Side-chain edits to a minibinder for a family I36 peptidase inhibitor

The target was a protein of peptidase inhibitor family I36, and the starting design was a 64-residue minibinder. All structures and effects on binding described here were computed, and none was measured.

Target sequence: MRTRNTLAALFGATALVLGLGTTTAPGASAASGCWYSGSHWWCNNRVGAPVYGYKDLARLYPDSSRIVGYMYSNPSWFDFRYDGGLPEEYVGGPHPYRWEWTEADNGQWGWMKDTAISSETNTLPACW

Starting design: QLYIEKEGKYFLPVIHPDMVKVIYPKEDGTREVFLYPIEPTDDPEERERLIMEAVDKFIEKLKQ

Here is the predicted structure of the unmutated complex.
């Protein structure tokens, strides 16, 4: 889950607010969406996020019981988003059943949980 | 739909602004990817047609 809220910036911990400036809390970039560049869709993701396997070649649905690799880059590219909808595929966060198809650093392909991605993933292509 | 099943194979197609990417996951955990260039379109019927066309072309290539 990456529902990082913007912190309220008006806390008096910086008692020496000089001038009349309005202090905006640091915005979590979670509101910024994934973007298309260089023929890839890019998102900001947690460094070290696991990439999970799929149940079998005939179905390809996420299998949260198996990690096939990890993603250490940020940003990373992702092929598409998939909203599973089955209770056993619950992820959490703002898109509770969403996974993203990608390639782990070790060359294995699979699913990253949406909660490991801080960019808004609505901009990614959906599964067809 | 998540995948297209055709001729005993399961494909993960995805449409980008400038291509259809057809992903074919294999038993060894790797995948083959076919890139099918397209002119961008927002027409849902044309996008589906292009997806199916790309899958057909990939299957043809796999038979070679």
């Amino acid at each position: 889950m990456r529902t990082r809220n913007t912190l309220a910036a008006l806390f008096g911990a910086t008692a020496l607010v000089l001038g009349l400036g309005t202090t905006t809390a640091p915005g979590a970039s979670a509101a910024s969406g994934c973007w298309y560049s260089g023929s890839h869709w890019w998102c900001n993701n947690r460094v070290g996020a696991p990439v999970y396997g799929y149940k079998d070649l005939a179905r390809l649905y996420p299998d949260s019981s198996r990690i096939v690799g990890y993603m250490y880059s940020n940003p990373s590219w992702f092929d598409f988003r998939y909203d599973g909808g089955l209770p056993e595929e619950y992820v959490g966060g703002p898109h509770p059943y969403r996974w993203e198809w990608t390639e782990a650093d070790n060359g294995q392909w699979g699913w990253m949980k949406d909660t490991a991605i801080s960019s808004e993933t609505n901009t990614l292509p959906a599964c067809w | 739909q998540l995948y297209i099943e055709k001729e005993g194979k399961y494909f993960l197609p995805v449409i980008h602004p400038d291509m259809v990417k057809v992903i074919y996951p294999k038993e060894d955990g790797t995948r083959e990817v076919f890139l099918y260039p397209i002119e961008p379109t927002d027409d849902p019927e044309e996008r589906e047609r292009l997806i199916m066309e790309a899958v057909d072309k990939f299957i043809e290539k796999l038979k070679q």

The binder lay with its strands across a surface rich in aromatic residues. Its Leu2 sat among the target's Leu60, Tyr61, Phe80, Tyr82 and Trp111, with binder Leu12 and Val14 also meeting Phe80. Its N-terminus and helix gathered around target Trp128. Elsewhere, binder His16, Pro17 and Asp18 lay against target Tyr36, while binder Lys21 and Arg31 formed salt bridges with target Asp79. Each trial edited the binder and was compared with the parent sequence, meaning the best design up to that point.

Trial 1. Leu2Arg + Glu27Lys came out behind in the prediction, with no reliable pose. Both positions lay in loops, Leu2 within the target's aromatic cluster and Glu27 against target Leu57. Placing a charge in that cluster was a likely cost, although the charge reversal at position 27 could also have contributed.

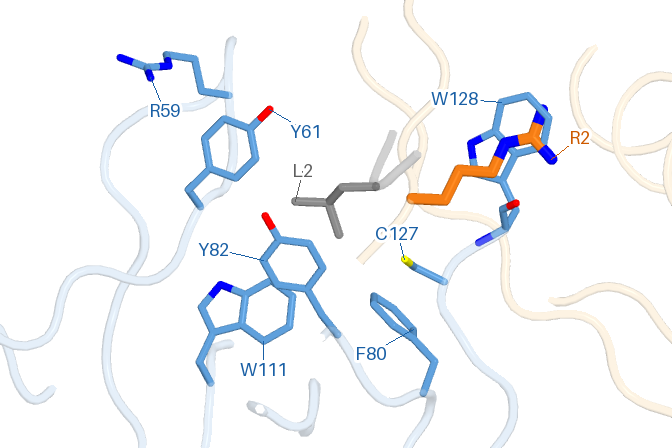
Leu2Arg overlaid on the parent pose near target Tyr61, Phe80 and Trp111, with the old side chain gray, the new one orange and target residues blue. In every panel, a dashed line is a polar contact in that particular model; only those that persist from model to model count as bonds in the text.

Trial 2. Tyr10Met + Lys21Arg was predicted to be strongly deleterious, and the binder could not be placed with confidence. Tyr10, in the second strand, had rested on target Leu57 and Ala58, where methionine would offer no flat ring. Arginine kept the charge that paired position 21 with target Asp79 but changed its shape. Either edit could have been responsible.

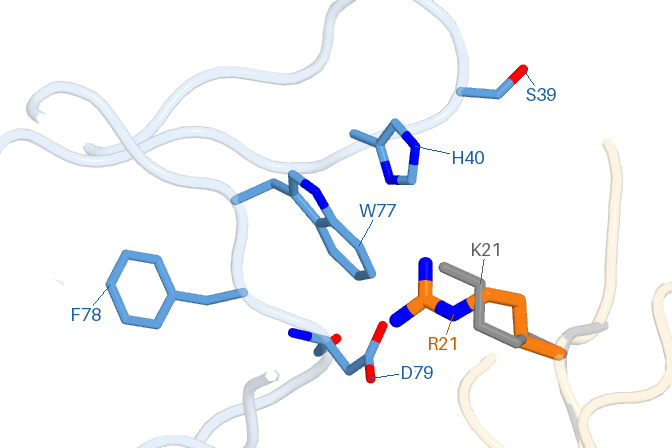
Lys21Arg overlaid on the parent pose near target Trp77 and Asp79.

Trial 3. Asp18Glu was predicted to destabilize the complex greatly, leaving no dependable pose. From its loop, Asp18 had both touched and hydrogen-bonded to target Tyr36. Glutamate carries the same charge one methylene farther out, so the result suggested that the short reach of aspartate mattered, for that bond or for the loop's shape.

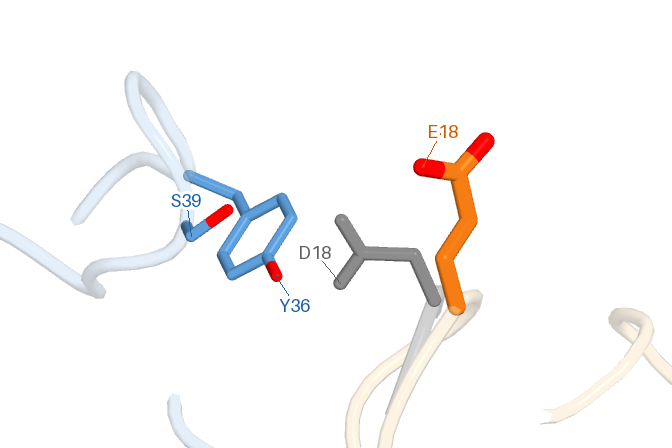
Asp18Glu overlaid on the parent pose beside target Tyr36 and Ser39.

Trial 4. With Leu2Glu + Ile15Phe, predicted binding was much weaker and the pose uncertain. A carboxylate, like the earlier arginine, seemed a poor match for the nonpolar surroundings of Leu2. Ile15, in the second strand, had only grazed target Pro125, but a bulkier ring there might have brought its own penalty.

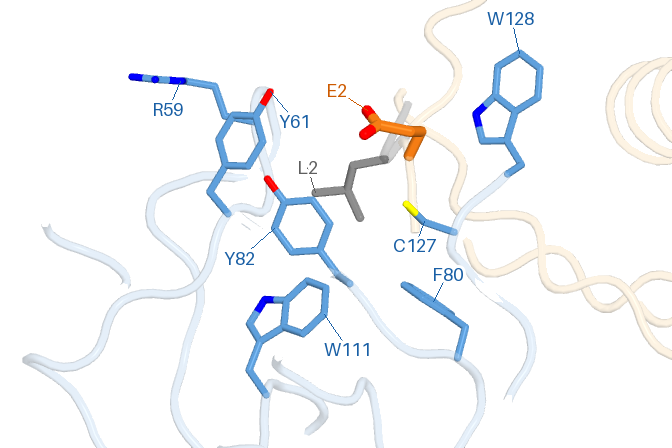
Leu2Glu overlaid on the parent pose near target Tyr61, Phe80 and Tyr82.

Trial 5. Tyr10Asp fell far behind in the prediction and yielded no trustworthy pose. A short, charged side chain would cover little of target Leu57 and Ala58, and aspartate is also unfavorable in strands. Together with the methionine variant, this suggested a preference for the aromatic ring.

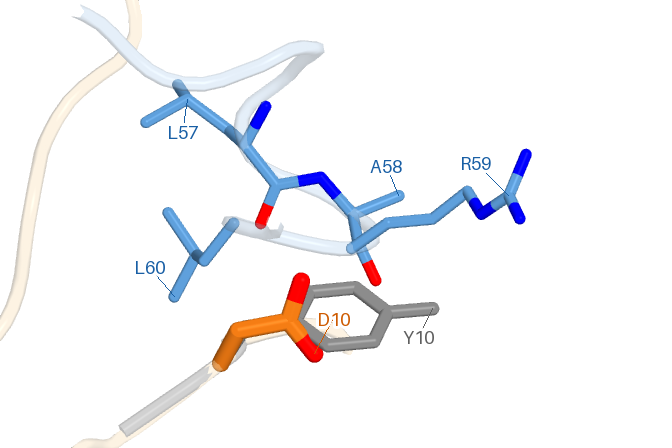
Tyr10Asp overlaid on the parent pose near target Leu57 and Ala58.

Trial 6. Met19Leu + Ile51Gln was predicted to be highly deleterious, with no settled placement of the binder. Met19, in the third strand, had made only glancing contact with target Tyr36 and Ser39, whereas Ile51 in the helix had lain against target Trp128. A polar amide beside that indole was the more obvious liability, though it was not tested alone.

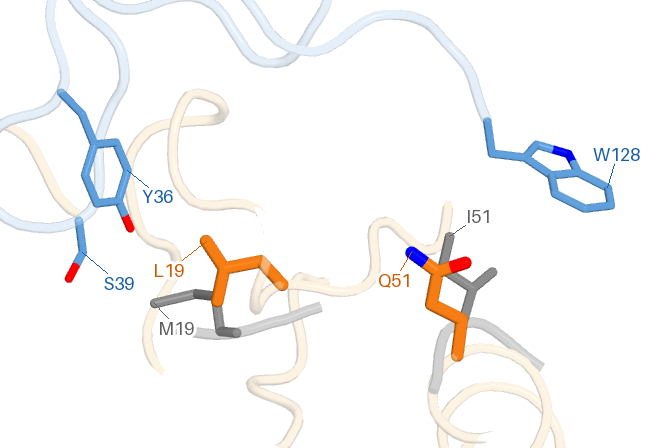
Met19Leu + Ile51Gln overlaid on the parent pose, with target Tyr36, Ser39 and Trp128.

Trial 7. For Asp28Pro + Glu48Ile, predicted binding was far weaker, and no convincing pose emerged. Asp28 had no steady contact with the target, but proline could have constrained its loop. Glu48 had touched target Trp128 from the helix, where a beta-branched isoleucine is less well accommodated. The two possibilities could not be separated.

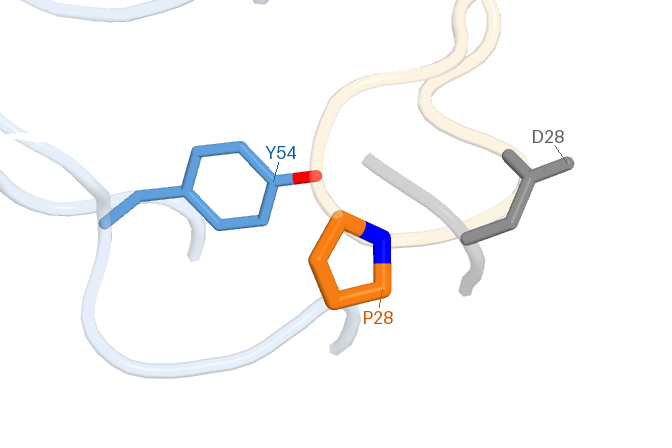
Asp28Pro overlaid on the parent pose near target Tyr54.

Trial 8. Lys21Met + Lys26Arg came out far behind in the prediction, without a reliable pose. Both sites belonged to the third strand. Methionine could not reproduce the salt bridge from Lys21 to target Asp79, which seemed a greater change than exchanging basic residues at position 26, only faintly in touch with target Tyr54 and Leu57.

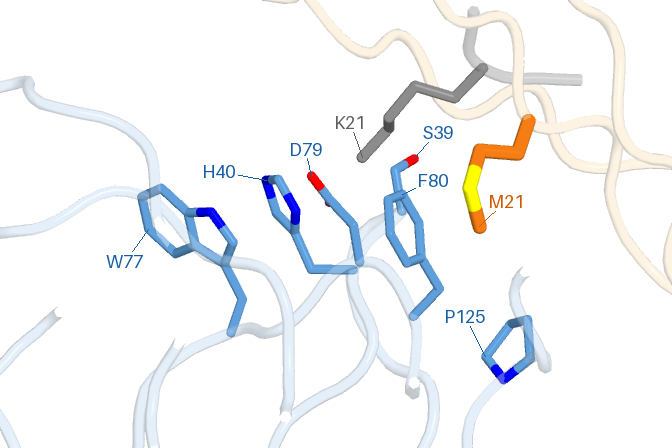
Lys21Met near target Trp77, Asp79 and Phe80.

Trial 9. His16Tyr was predicted to stabilize the complex greatly. In the second strand, histidine had met only target Tyr36. Tyrosine kept that contact, reached target Trp41 and Pro125, and hydrogen-bonded to the backbone of target Asp79. Its longer, hydroxyl-tipped ring apparently filled space that histidine left open. Binder Ile23 also gained contact with target Phe80, and binder Gly29 formed a backbone hydrogen bond with target Trp109. This variant became the parent sequence.

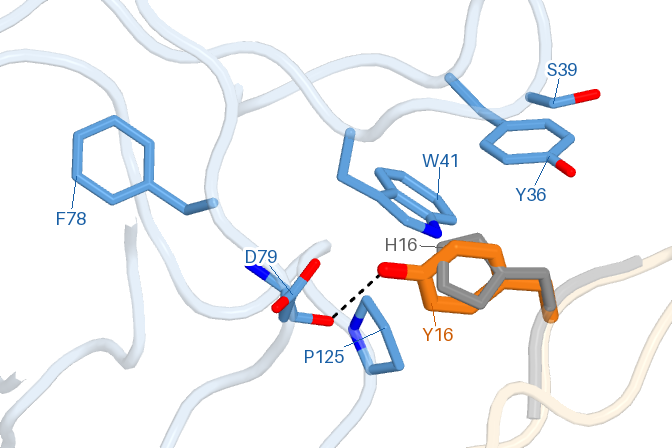
His16Tyr among target Tyr36, Trp41, Asp79 and Pro125.

Trial 10. Lys9Leu + Tyr24Arg was predicted to be beneficial. Neither strand position made steady contact with the target before or after the edits. A hydrogen bond involving backbone appeared between binder Asp28 and target Gln108, perhaps through an adjustment of the fold, but the contacts offered no direct explanation. Both edits were carried forward.

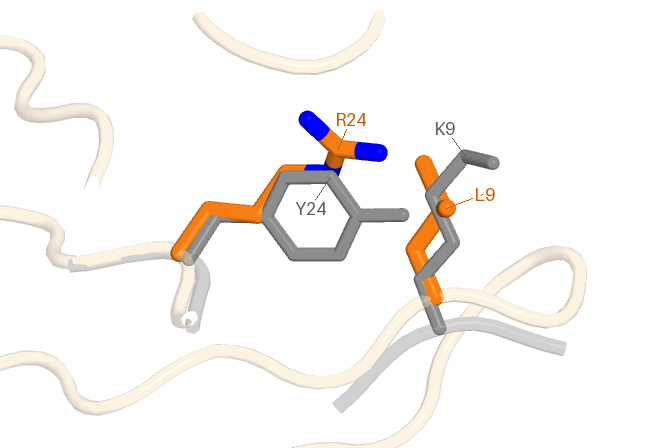
Lys9Leu + Tyr24Arg, with no target residue close enough to be drawn.

Trial 11. Gln1Glu + Arg31Ala came out ahead in the prediction. Glu1 stayed against target Trp128 and restored a backbone hydrogen bond to it, present at the start but absent from the parent sequence. In the fourth strand, Ala31 retained contact with target Trp109 while giving up arginine's contact with Trp77 and salt bridge to Asp79. Binder Tyr16 and Lys21 now packed against Asp79, and Tyr16 gained a further hydrogen bond to it, although binder Ile23 left target Phe80. Removing arginine may have made room around Asp79, but neither edit could be credited alone. Both entered the parent sequence.

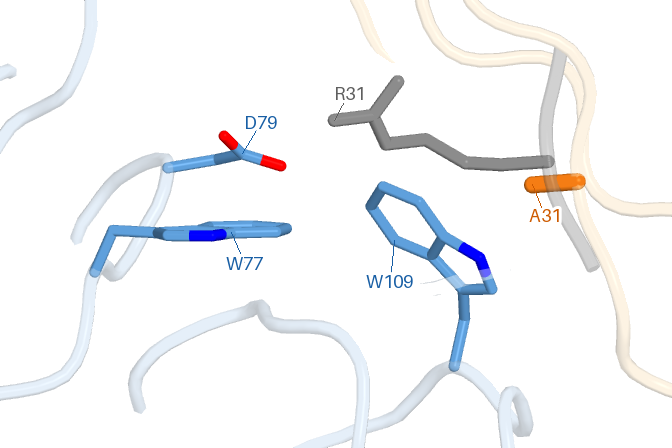
Arg31Ala near target Trp77, Asp79 and Trp109.

Trial 12. Lys26Gln was predicted to be neutral. Like lysine, glutamine merely brushed target Tyr54 and Leu57, so the positive charge at this peripheral site appeared dispensable. The parent sequence was retained.

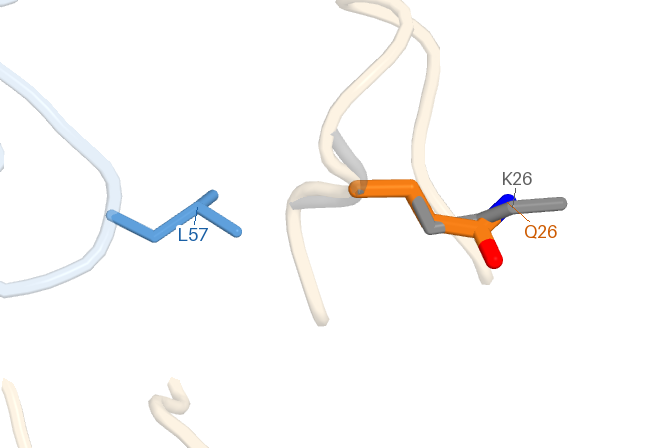
Lys26Gln beside target Leu57.

Trial 13. With Ala31Met + Glu48Val, predicted binding was much weaker. Met31 reached beyond target Trp109 to Tyr54, Leu60 and Trp101, and Val48 still touched target Trp128. Binder Leu2 gained target Cys127, but binder Tyr3 lost its contact with Leu60 and its hydrogen bond to the Ala58 backbone, and binder Tyr10 left Leu57. The larger methionine may have displaced the binder from this target loop, or valine may have disturbed the helix.

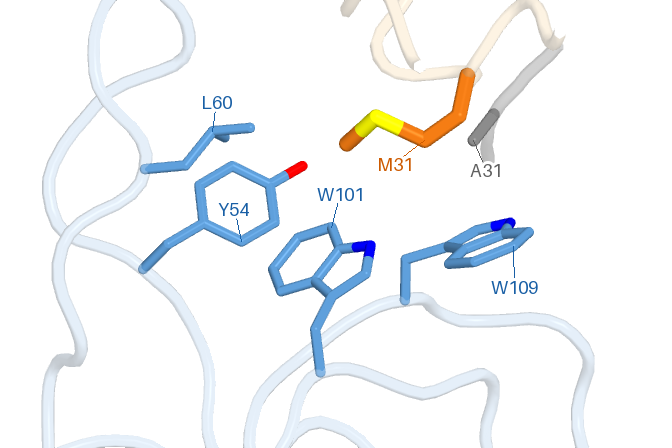
Ala31Met among target Tyr54, Leu60, Trp101 and Trp109.

Trial 14. Glu1Tyr + Ile15Phe was predicted to destabilize the complex severely, and the pose became uncertain. Glu1 had lain against target Trp128, with a backbone hydrogen bond that tyrosine could in principle have kept. Phe15, near target Pro125, had also been present in the fourth trial, which cast suspicion on its bulk without isolating it.

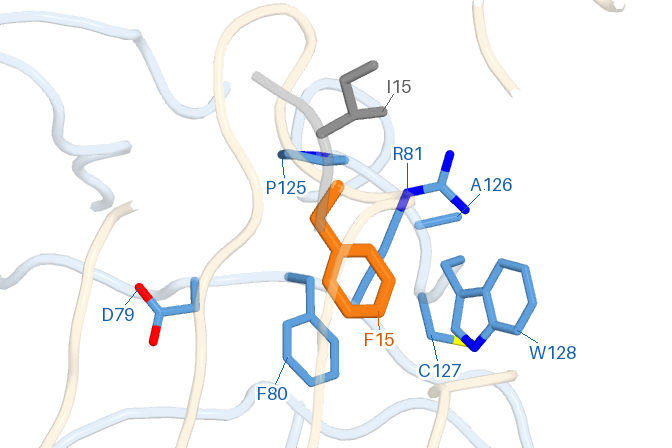
Ile15Phe overlaid on the parent pose near target Phe80, Pro125 and Trp128.

Trial 15. Ile23Pro was predicted to be strongly deleterious. Ile23 had packed against target Asp79, Trp101 and Trp109, whereas proline only skimmed Asp79, Phe80 and Trp101. Lacking an amide hydrogen, proline probably also distorted the third strand. The effects extended to the binder's N-terminus, where Glu1 lost its backbone bond to target Trp128 and Leu2 left target Leu60 and Tyr61. Binder Leu12 did gain contact with target Cys127.

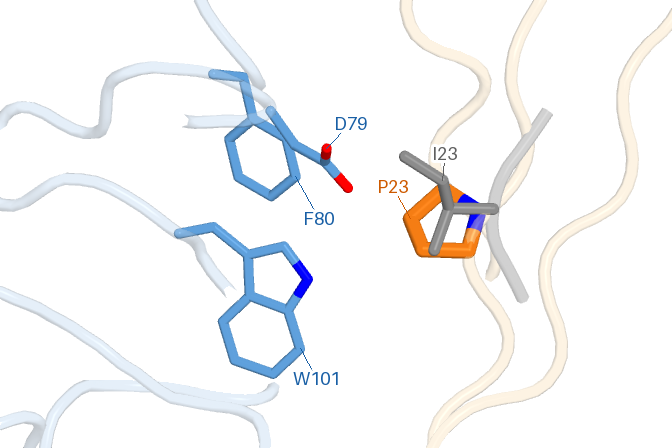
Ile23Pro near target Asp79, Phe80 and Trp101, with the old binder overlaid on the new pose.

Trial 16. Tyr16His + Pro17Ala finished far behind in the prediction, with no dependable pose. Histidine reversed the earlier gain, presumably forfeiting tyrosine's reach and hydrogen bonds to target Asp79. Alanine also removed the rigid loop residue that had rested on target Tyr36 and Trp41, which may have compounded the loss.

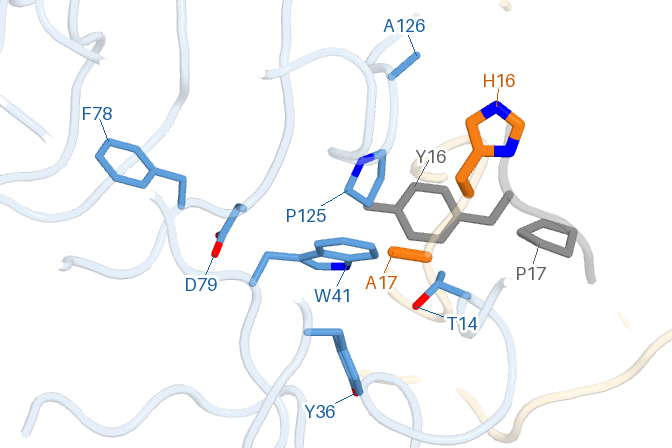
Tyr16His + Pro17Ala near target Tyr36, Trp41, Asp79 and Pro125.

Trial 17. Pro25Trp + Ala31Ile made predicted binding far weaker. Pro25, in the third strand, had touched target Leu60 and Trp101; tryptophan kept Leu60 but exchanged Trp101 for Leu57. Ile31 reached only target Trp109, as alanine had. Binder Leu2 traded target Phe80 for Cys127, and although binder Ile23 regained Phe80, Tyr3 left target Leu60 and Glu1 lost its backbone bond to target Trp128. The added bulk probably shifted the binder on the surface.

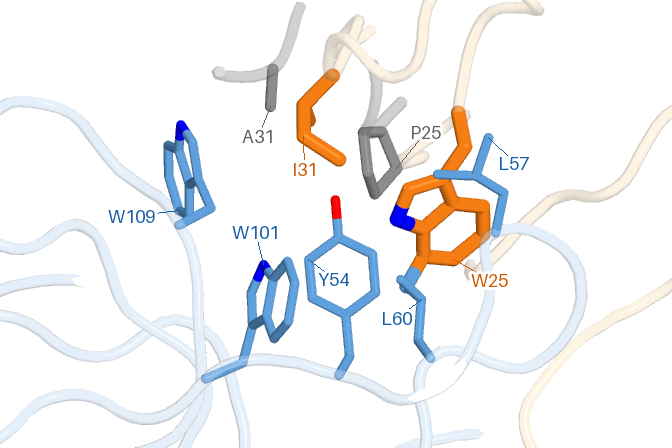
Pro25Trp + Ala31Ile near target Leu57, Leu60, Trp101 and Trp109.

Trial 18. Leu2Asp + Leu12Ala was predicted to be highly deleterious, and no credible pose remained. Both leucines had covered target Leu60 and Phe80, with Leu12 also reaching Trp101 from the second strand. Charging one position and shortening the other probably stripped much of the nonpolar cover from this patch.

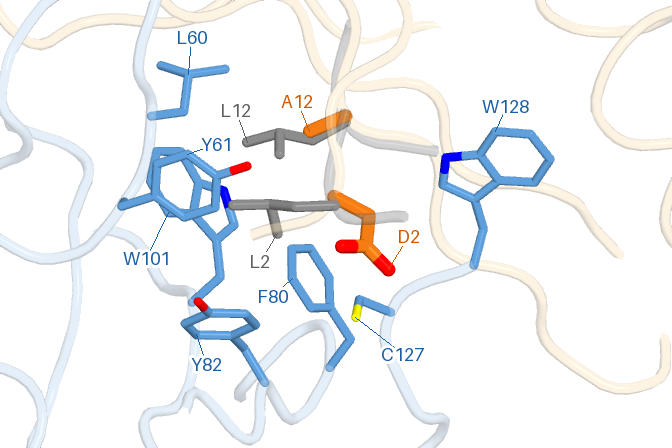
Leu2Asp + Leu12Ala overlaid on the parent pose near target Leu60, Phe80 and Trp101.

The best design overall came from the eleventh trial and carried Gln1Glu + Lys9Leu + His16Tyr + Tyr24Arg + Arg31Ala. It came out far ahead of the starting design in the prediction, and its interface was modelled with confidence.

Final design: ELYIEKEGLYFLPVIYPDMVKVIRPKEDGTAEVFLYPIEPTDDPEERERLIMEAVDKFIEKLKQ

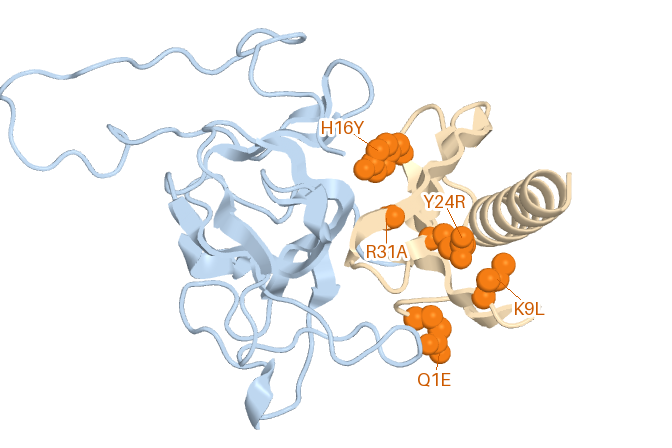
The final complex, with the target pale blue, the binder pale orange and side chains that differ from the start as orange spheres.

The predictions favored a binder that covered the target's Leu60, Phe80 and neighboring aromatics with leucines at positions 2 and 12, and surrounded target Trp128 with its N-terminus and helix, including Ile51. The clearest single preference was for tyrosine at binder position 16, combining packing against target Tyr36, Trp41 and Pro125 with hydrogen bonds to Asp79. Other single edits supported keeping the binder's aromatic Tyr10, short acidic Asp18 and strand-compatible Ile23, while position 26 tolerated glutamine. Paired edits gave more tentative support to Pro17, to Lys21 opposite target Asp79, and to compact residues at positions 25 and 31. The changes to avoid, on these predictions, were proline at position 23 and, less certainly, a charge at position 2, phenylalanine at position 15 and beta-branched residues at position 48.